# A nanobody against the helix and acidic loop of an Entamoeba RWD domain

The site on this RWD domain-containing protein from Entamoeba posed a mixed chemical problem. A helix displayed hydrophobic side chains beside polar ones, and nearby a short stretch of strand led into a strongly acidic loop. A binder had to cover the nonpolar surface while leaving the charged groups either solvated or suitably paired.

The target sequence: MSVKKPRFAVLLEDCENGQHGNLTFVSYFLQNEDDTSLSNWNGEFLFKDGSSLSFTVKCPEQYPAEVPEVTFKKVPRCTSKIQFNRNTISPVCQICKDWLNIDYNKRNLDALFTLIHDNLK

The starting nanobody (VHH), of 118 residues: QVQLVESGGGLVQAGGSLRLSCVVSGSTFGVLVMGWYRQAPGKQRELVAAIYSDDRTDYVDSVKGRFTISKDNAKKTVYLQMNSLKPEDTADYFCNLFLRRSLNHFVWGQGTQVTVSS

The two are predicted to dock like this:
Amino acid sequence: MSVKKPRFAVLLEDCENGQHGNLTFVSYFLQNEDDTSLSNWNGEFLFKDGSSLSFTVKCPEQYPAEVPEVTFKKVPRCTSKIQFNRNTISPVCQICKDWLNIDYNKRNLDALFTLIHDNLK
Amino acid sequence: QVQLVESGGGLVQAGGSLRLSCVVSGSTFGVLVMGWYRQAPGKQRELVAAIYSDDRTDYVDSVKGRFTISKDNAKKTVYLQMNSLKPEDTADYFCNLFLRRSLNHFVWGQGTQVTVSS
């Protein structure tokens, strides 16, 4: 097993991935471009009908050992694998457990948004 | 257009020291993070150290206490002081800027080779 990436390395990778736009169904970027914590993000899921769904992300101090907090502007239609506390994805839902089962060094925002996207209706 | 040129690499005996420099040409307005990465043959590029616009620094565990990242804003230069070098530090070293105001938010240099002999 390779050495676990430290939090700051994963967040810098997230910055690079968000910039490159590797995922066609989501766009995400830092809320404040001067925020050196790299921890607070805005994003949008992009749907084929041209609609979008806005959300925010807060990466906790223990990221990626703990799942990021994802809060939607409006609660979307989704499978039972996603559960909400108000507008925030519950950290105990199945997609959060699935994300935590990803190899530690492959846990990132792209992986989380892929799991979320696969469960949006 | 922002460009990065690394220098200071070379061949050094284990236990020795090298100082890498990364000179930035073009505007450095909006730089949030400056970093050093390395890539050994057949391996993925990995982060080594980062320095932020607020002068905080971060290091991966394998280099903590041996490497120091610093910057000189007047010279538009980022440094990596590498002490107590080990054969495992052998790699191409790349500097990188994260620019929040540019269409290309991440800018990479072409690298400088460091070889540590046992």

All structures were computed, and every verdict on binding came from a predicted interface score, not a measurement. Residues were numbered sequentially along each chain, without an antibody scheme. A script chose the substitutions, all in the binder, and applied each set to the current lead, the best design up to that point.

In the starting model, the binder's V33, L47, A50 and D58 covered F8, A9 and L12 of the target helix, while CDR3 met C15, E16 and Q19 farther along. All three CDRs reached the target's acidic loop between E33 and T36.

## CDR2 and the residues facing the helix

The first trial combined T57I and H105Y, and the variant was about level with the starting design by the score. Position 57 in CDR2 had no stable contact as either residue. In CDR3, H105 had hydrogen-bonded to target Q19, which tyrosine only grazed, suggesting that this bond was dispensable. Neither substitution was kept.

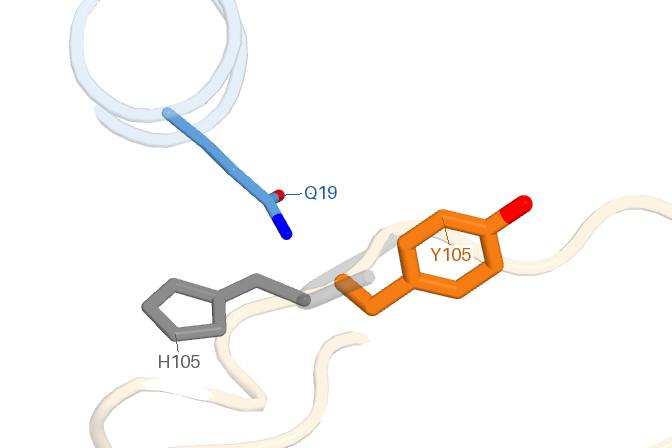
H105Y beside target Q19, with the old side chain in gray, the new one in orange and the target in blue. Here and below, any dashes link polar atoms that lie close in one sampled model; the description keeps to bonds found in a majority of the models.

D58T with F106Y was far inferior by the score. D58 in CDR2 had rested against target F8, and F106 in CDR3 against C15 and E16, so both ends of the helical contact were altered. The variant could not be placed reliably on the target, and neither substitution could be singled out.

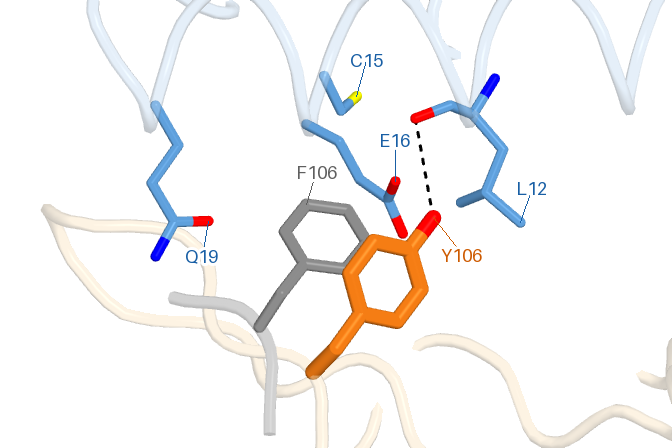
F106Y among target L12, C15, E16 and Q19.

The CDR2 pair S53D and D58S also proved far inferior by the score. S53 had only brushed target T36, D58 had lain against target F8, and no dependable complex emerged for their replacements. A new carboxylate near the acidic loop may have been repelled, or serine may have covered F8 less well.

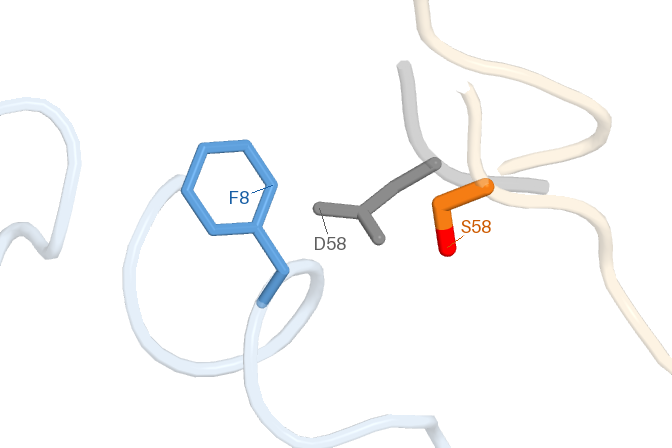
D58S next to target F8.

## The acidic loop and its flanks

L32E and R100I gave a design far inferior by the score. L32 in CDR1 had contacted target D34 and T36, and R100 in CDR3 had lain along target E33. The new arrangement was uncertain, but adding a negative charge and removing a positive one beside an acidic loop would be expected to oppose binding.

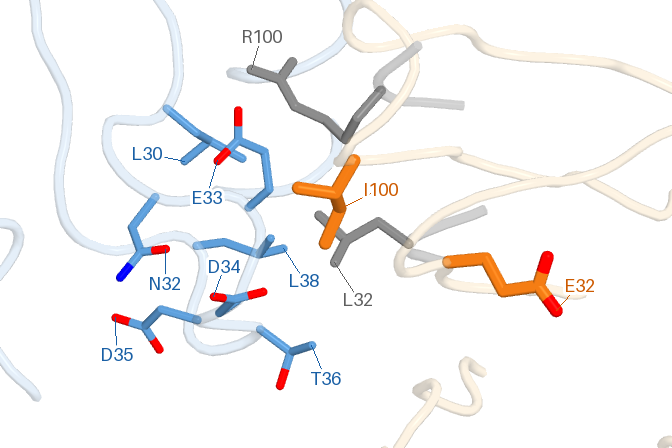
R100I and L32E with target L30, L38 and the loop from N32 to T36.

A trial of L32W, A50E, Y52K and D58P was likewise far inferior by the score. The binder's L32 and Y52 had shared target T36, while A50 and D58 had shared target F8. No credible binding mode remained. Crowding by tryptophan, charge in place of nonpolar surface and a proline in the CDR2 backbone were all possible causes.

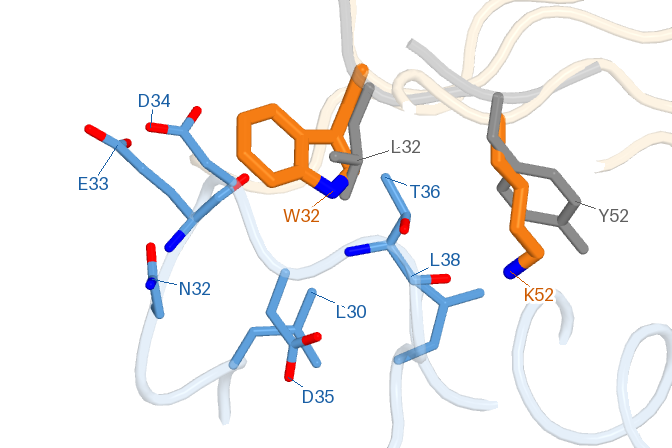
L32W and Y52K laid onto the earlier design's pose, beside the target loop from N32 to T36.

With L32Y and F106Y, the design was inferior by the score, though less severely. Y32 exchanged leucine's contacts with target D34 and T36 for E33 and L38, adding a hydrogen bond to the D35 backbone. Y106 hydrogen-bonded to target E16 and reached H20, but left C15. The new polar bonds apparently did not repay the displaced packing.

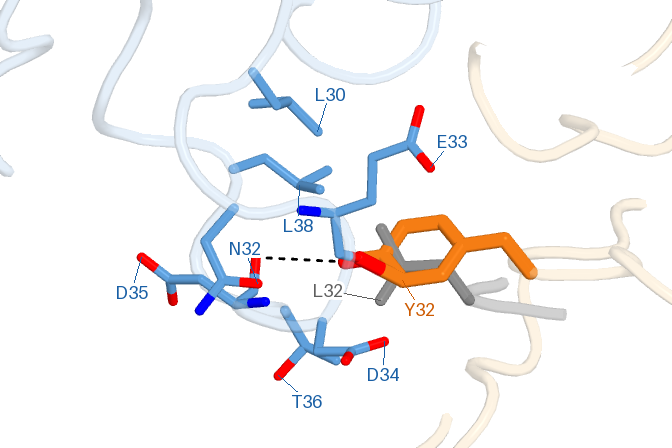
L32Y among target E33, D34, D35, T36 and L38.

R56I, Y59N, R100Y and F106L together were far inferior by the score. In the current lead, R56 had hydrogen-bonded to the backbone of target T36, Y59 had skimmed F8, R100 had met E33, and F106 had covered C15 and E16. The variant's placement was unresolved. Isoleucine's lack of a side-chain donor and leucine's smaller surface were plausible contributors.

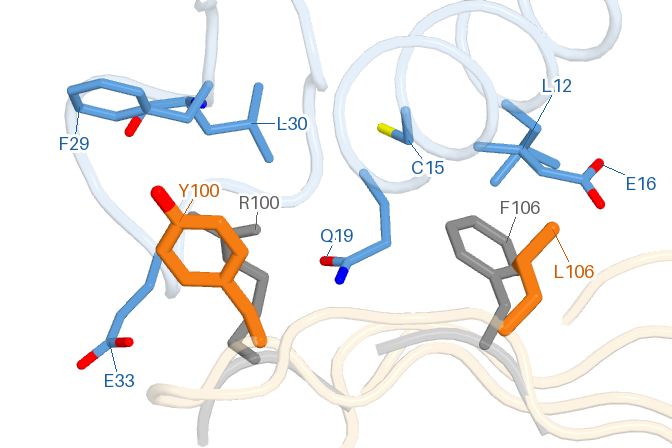
R100Y and F106L superimposed on the earlier pose, with target C15, E16, F29 and E33 among the residues drawn.

The set D54P, D58W, Y59S and R100A was also far inferior by the score, leaving the starting design as the current lead. D54 in CDR2 had hydrogen-bonded to target T36, which a proline side chain cannot do. The other substitutions reshaped the surfaces facing target F8 and E33. Without a trustworthy complex, the contacts could not identify the cause.

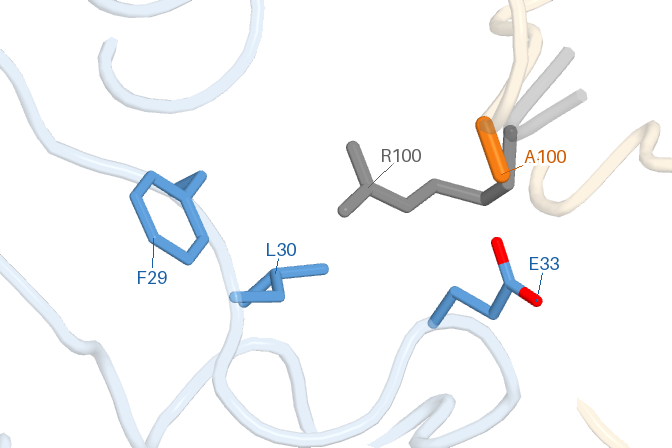
R100A laid onto the earlier pose, near target F29, L30 and E33.

## CDR3 beside target E33

R100N with H105K was superior by the score and became the current lead. N100 stayed against target E33 and added a hydrogen bond to its backbone, while the neighbouring R101 gained a salt bridge to the same glutamate. K105 gave up histidine's hydrogen bond to target Q19. The shorter asparagine may have let R101 approach the acidic loop, although neither substitution was tested alone.

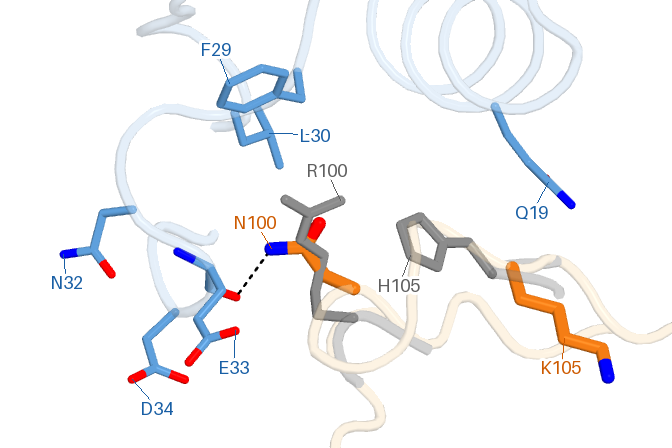
R100N and H105K with target Q19, F29, L30, N32, E33 and D34.

Against this new lead, Y52F and R101G were far inferior by the score. F52 retained target T36 and also reached L38, whereas G101 lost arginine's salt bridges to target E33 and D34 and scarcely met the loop. The missing charge pairing seemed the likelier cause in this version of CDR3.

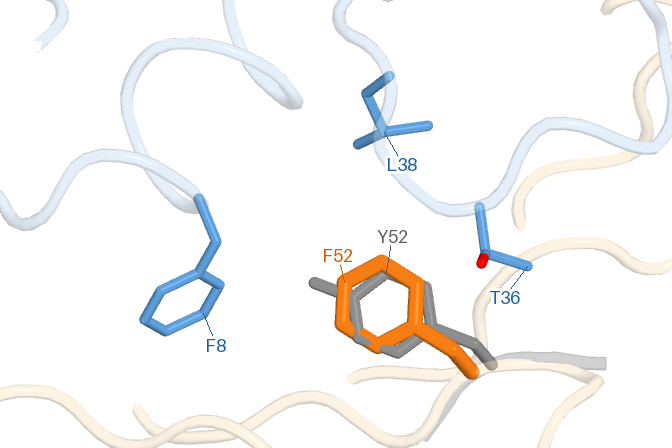
Y52F beside target F8, T36 and L38.

## Packing around target L12, C15 and T36

Combining L32F, V33L, F98L and F106Y produced a variant far inferior by the score. L32 had fitted among target D34, D35, T36 and L38, with V33 against L12, F98 against C15, and F106 against C15 and E16. The variant had no well-defined position. Although these substitutions largely preserved nonpolar character, they changed shape, to which closely fitted surfaces may have been sensitive.

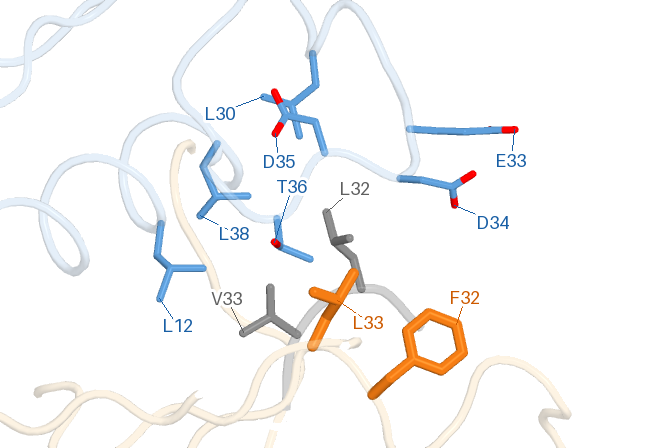
L32F and V33L overlaid on the earlier pose, with target L12, L30, L38 and E33 to T36.

V33S and Y52E were far inferior by the score as well. Valine had supplied a nonpolar partner for target L12, and tyrosine had lain against target T36. No reliable complex was predicted, but a small polar serine would be expected to cover L12 poorly, and glutamate brought more negative charge toward the acidic loop.

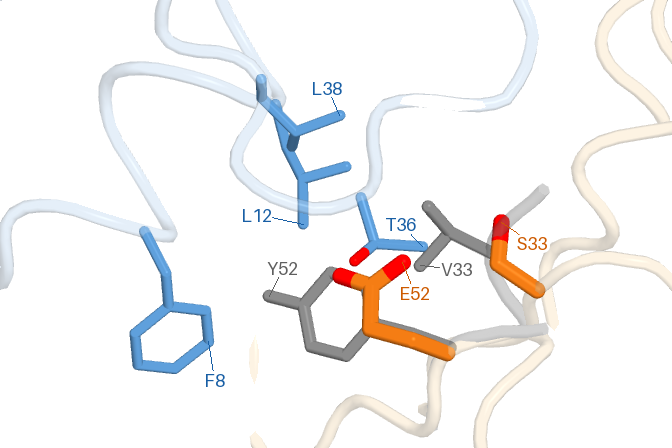
Y52E and V33S on the earlier design's pose, near target F8, L12, T36 and L38.

The adjacent substitutions Y52V and S53H again left the design far inferior by the score. Both original residues had faced target T36, serine only marginally, and the new contacts could not be established. Valine may have been too short to replace the aromatic ring, or histidine too bulky for its place in CDR2.

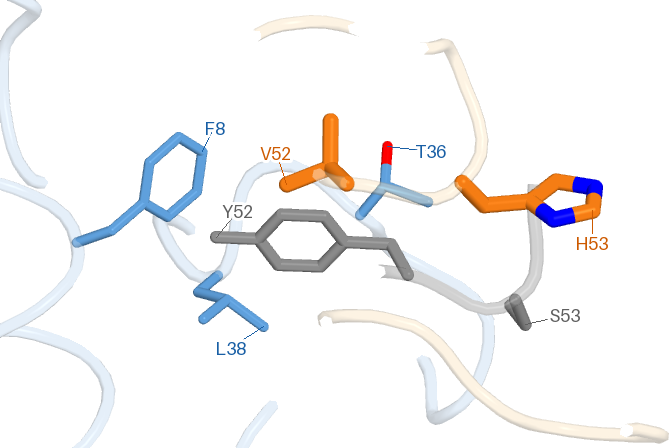
Y52V and S53H with target F8, T36 and L38.

When D54K, N100R, L103V and F106L were introduced, the result was far inferior by the score. D54 had hydrogen-bonded to target T36, N100 to the E33 backbone, and F106 had lain on the helix, whereas L103 had no persistent partner. The variant found no convincing orientation. The charge reversal at 54 and the loss of the ring at 106 were reasonable suspects, but neither was isolated.

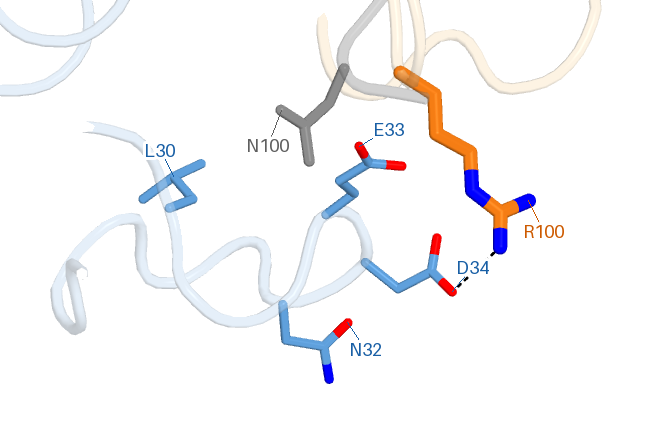
N100R near target L30, N32, E33 and D34.

## The CDR3 tip and its neighbouring loops

F98L, N100R, R101G and L103P, all in CDR3, were together superior by the score and were carried forward. L98 preserved the contact with target C15, and P103 reached F29 on the target strand. The restored R100 formed a salt bridge with target D34, while G101 hydrogen-bonded to E33 through its own backbone. Elsewhere, the binder's N104 gained a hydrogen bond to the E33 backbone, F106 reached L12, and W108 hydrogen-bonded to E16.

N100R and R101G had each appeared in a far inferior variant, so their effects probably depended on their companions. Flexible glycine and rigid proline may have reshaped the loop, with R100 taking over the charge pairing that R101 relinquished.

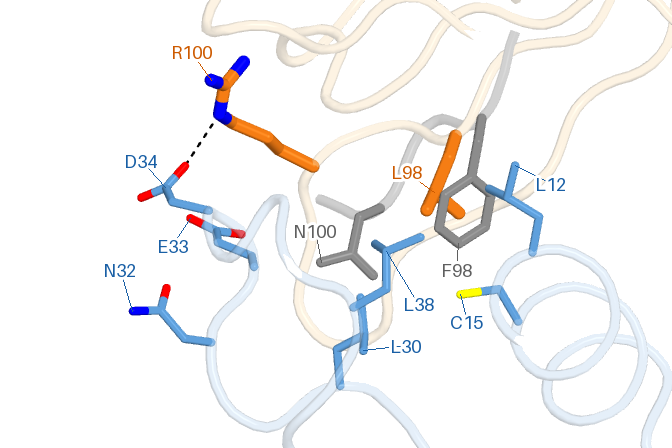
N100R and F98L among target L12, C15, L30, E33 and D34.

Adding S102R and K105Y gave a design superior by the score, which became the current lead. Before and after, position 102 made only glancing contact with target E33, as did 105 with Q19. The binder's N104 gained contact with target L30, and V60 lost P6. These small shifts did not clearly explain the gain, although longer-range attraction between arginine and the acidic loop was possible.

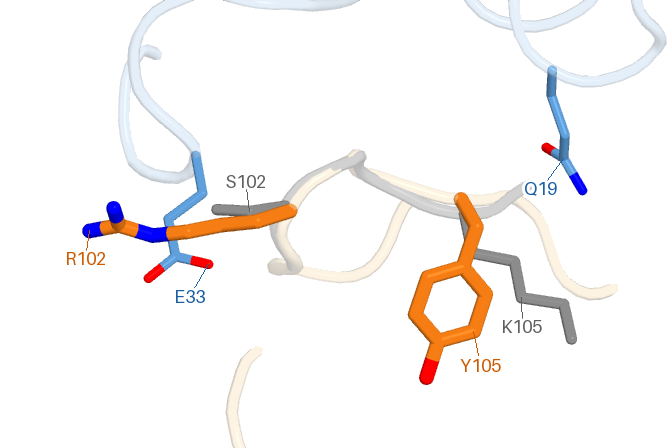
S102R and K105Y beside target E33 and Q19.

G30N with Y52F was essentially tied with the current lead by the score and was not retained. Position 30 in CDR1 had no lasting contact either way. F52 kept target T36 and added L38, and the binder's V60 regained target P6. The tyrosine hydroxyl thus appeared unnecessary, which supported R101G as the more likely liability in its earlier pairing with Y52F.

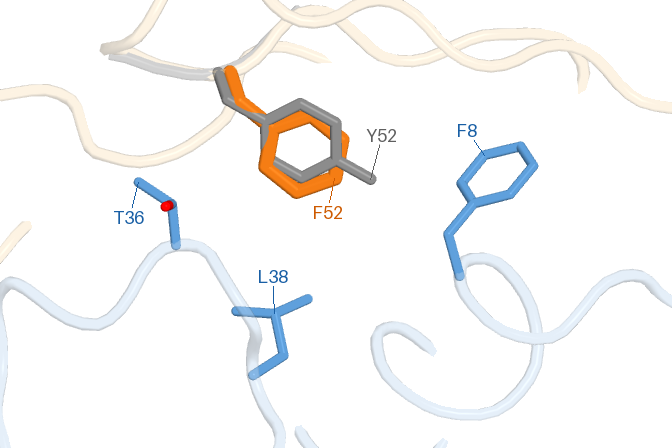
Y52F with target F8, T36 and L38.

D54N and N104L were far inferior by the score. N54 maintained the hydrogen bond to target T36, but L104 lost asparagine's bond to the E33 backbone and lay against target C15 and L30. Although R100 gained packing against target D34, the binder's L32 lost D35, P103 lost F29, and F106 lost L12. The amide of N104 may therefore have held CDR3 in register, though a cost from D54N could not be excluded.

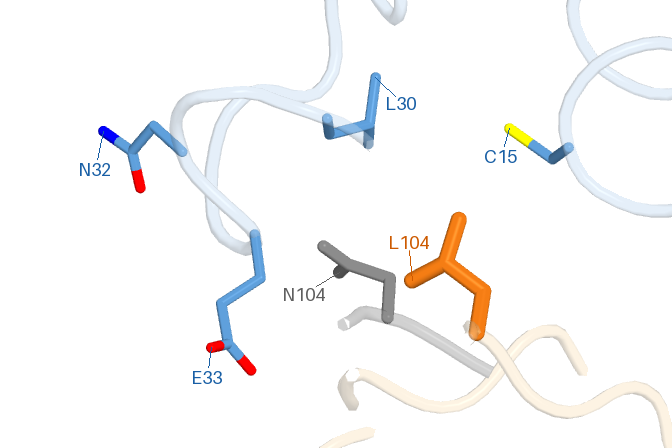
N104L among target C15, L30, N32 and E33.

## The interface as a whole

The best design was the one obtained with S102R and K105Y. It was far superior to the start by the score, and its interface was predicted with confidence. Its net substitutions, F98L, R101G, S102R, L103P and H105Y, all lay in CDR3, with position 100 back at arginine.

Its sequence: QVQLVESGGGLVQAGGSLRLSCVVSGSTFGVLVMGWYRQAPGKQRELVAAIYSDDRTDYVDSVKGRFTISKDNAKKTVYLQMNSLKPEDTADYFCNLLLRGRPNYFVWGQGTQVTVSS

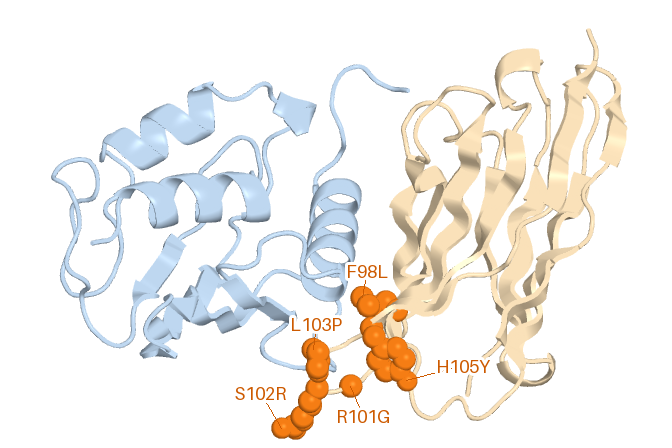
The whole final complex, with the target in pale blue, the binder in pale orange and side chains that differ from the start as orange spheres.

Along the target helix, the predictions favored closely fitted nonpolar side chains: the binder's V33 and L47 around L12, leucine or phenylalanine at 98 against C15, and F106 across L12, C15 and E16. The binder's D58 lay against target F8, while framework R45 formed a salt bridge with E16 and W108 rested beside it. Around target T36, the favored binder residues were leucine at 32, an aromatic ring at 52, and the hydrogen-bonding D54 and R56.

At target E33 and D34, the predictions favored a CDR3 arginine placed for a salt bridge, best realized as R100 with G101, P103 against the strand, and N104 bonded to the loop backbone. Position 105 accepted varied side chains. Because substitutions always came in groups, the cautions remained inferences: avoid new negative charge facing the acidic loop, larger residues at 32, loss of the ring at 52, and replacement of D54, D58, N104 or F106, and remove a salt-bridging arginine only when another can take its place.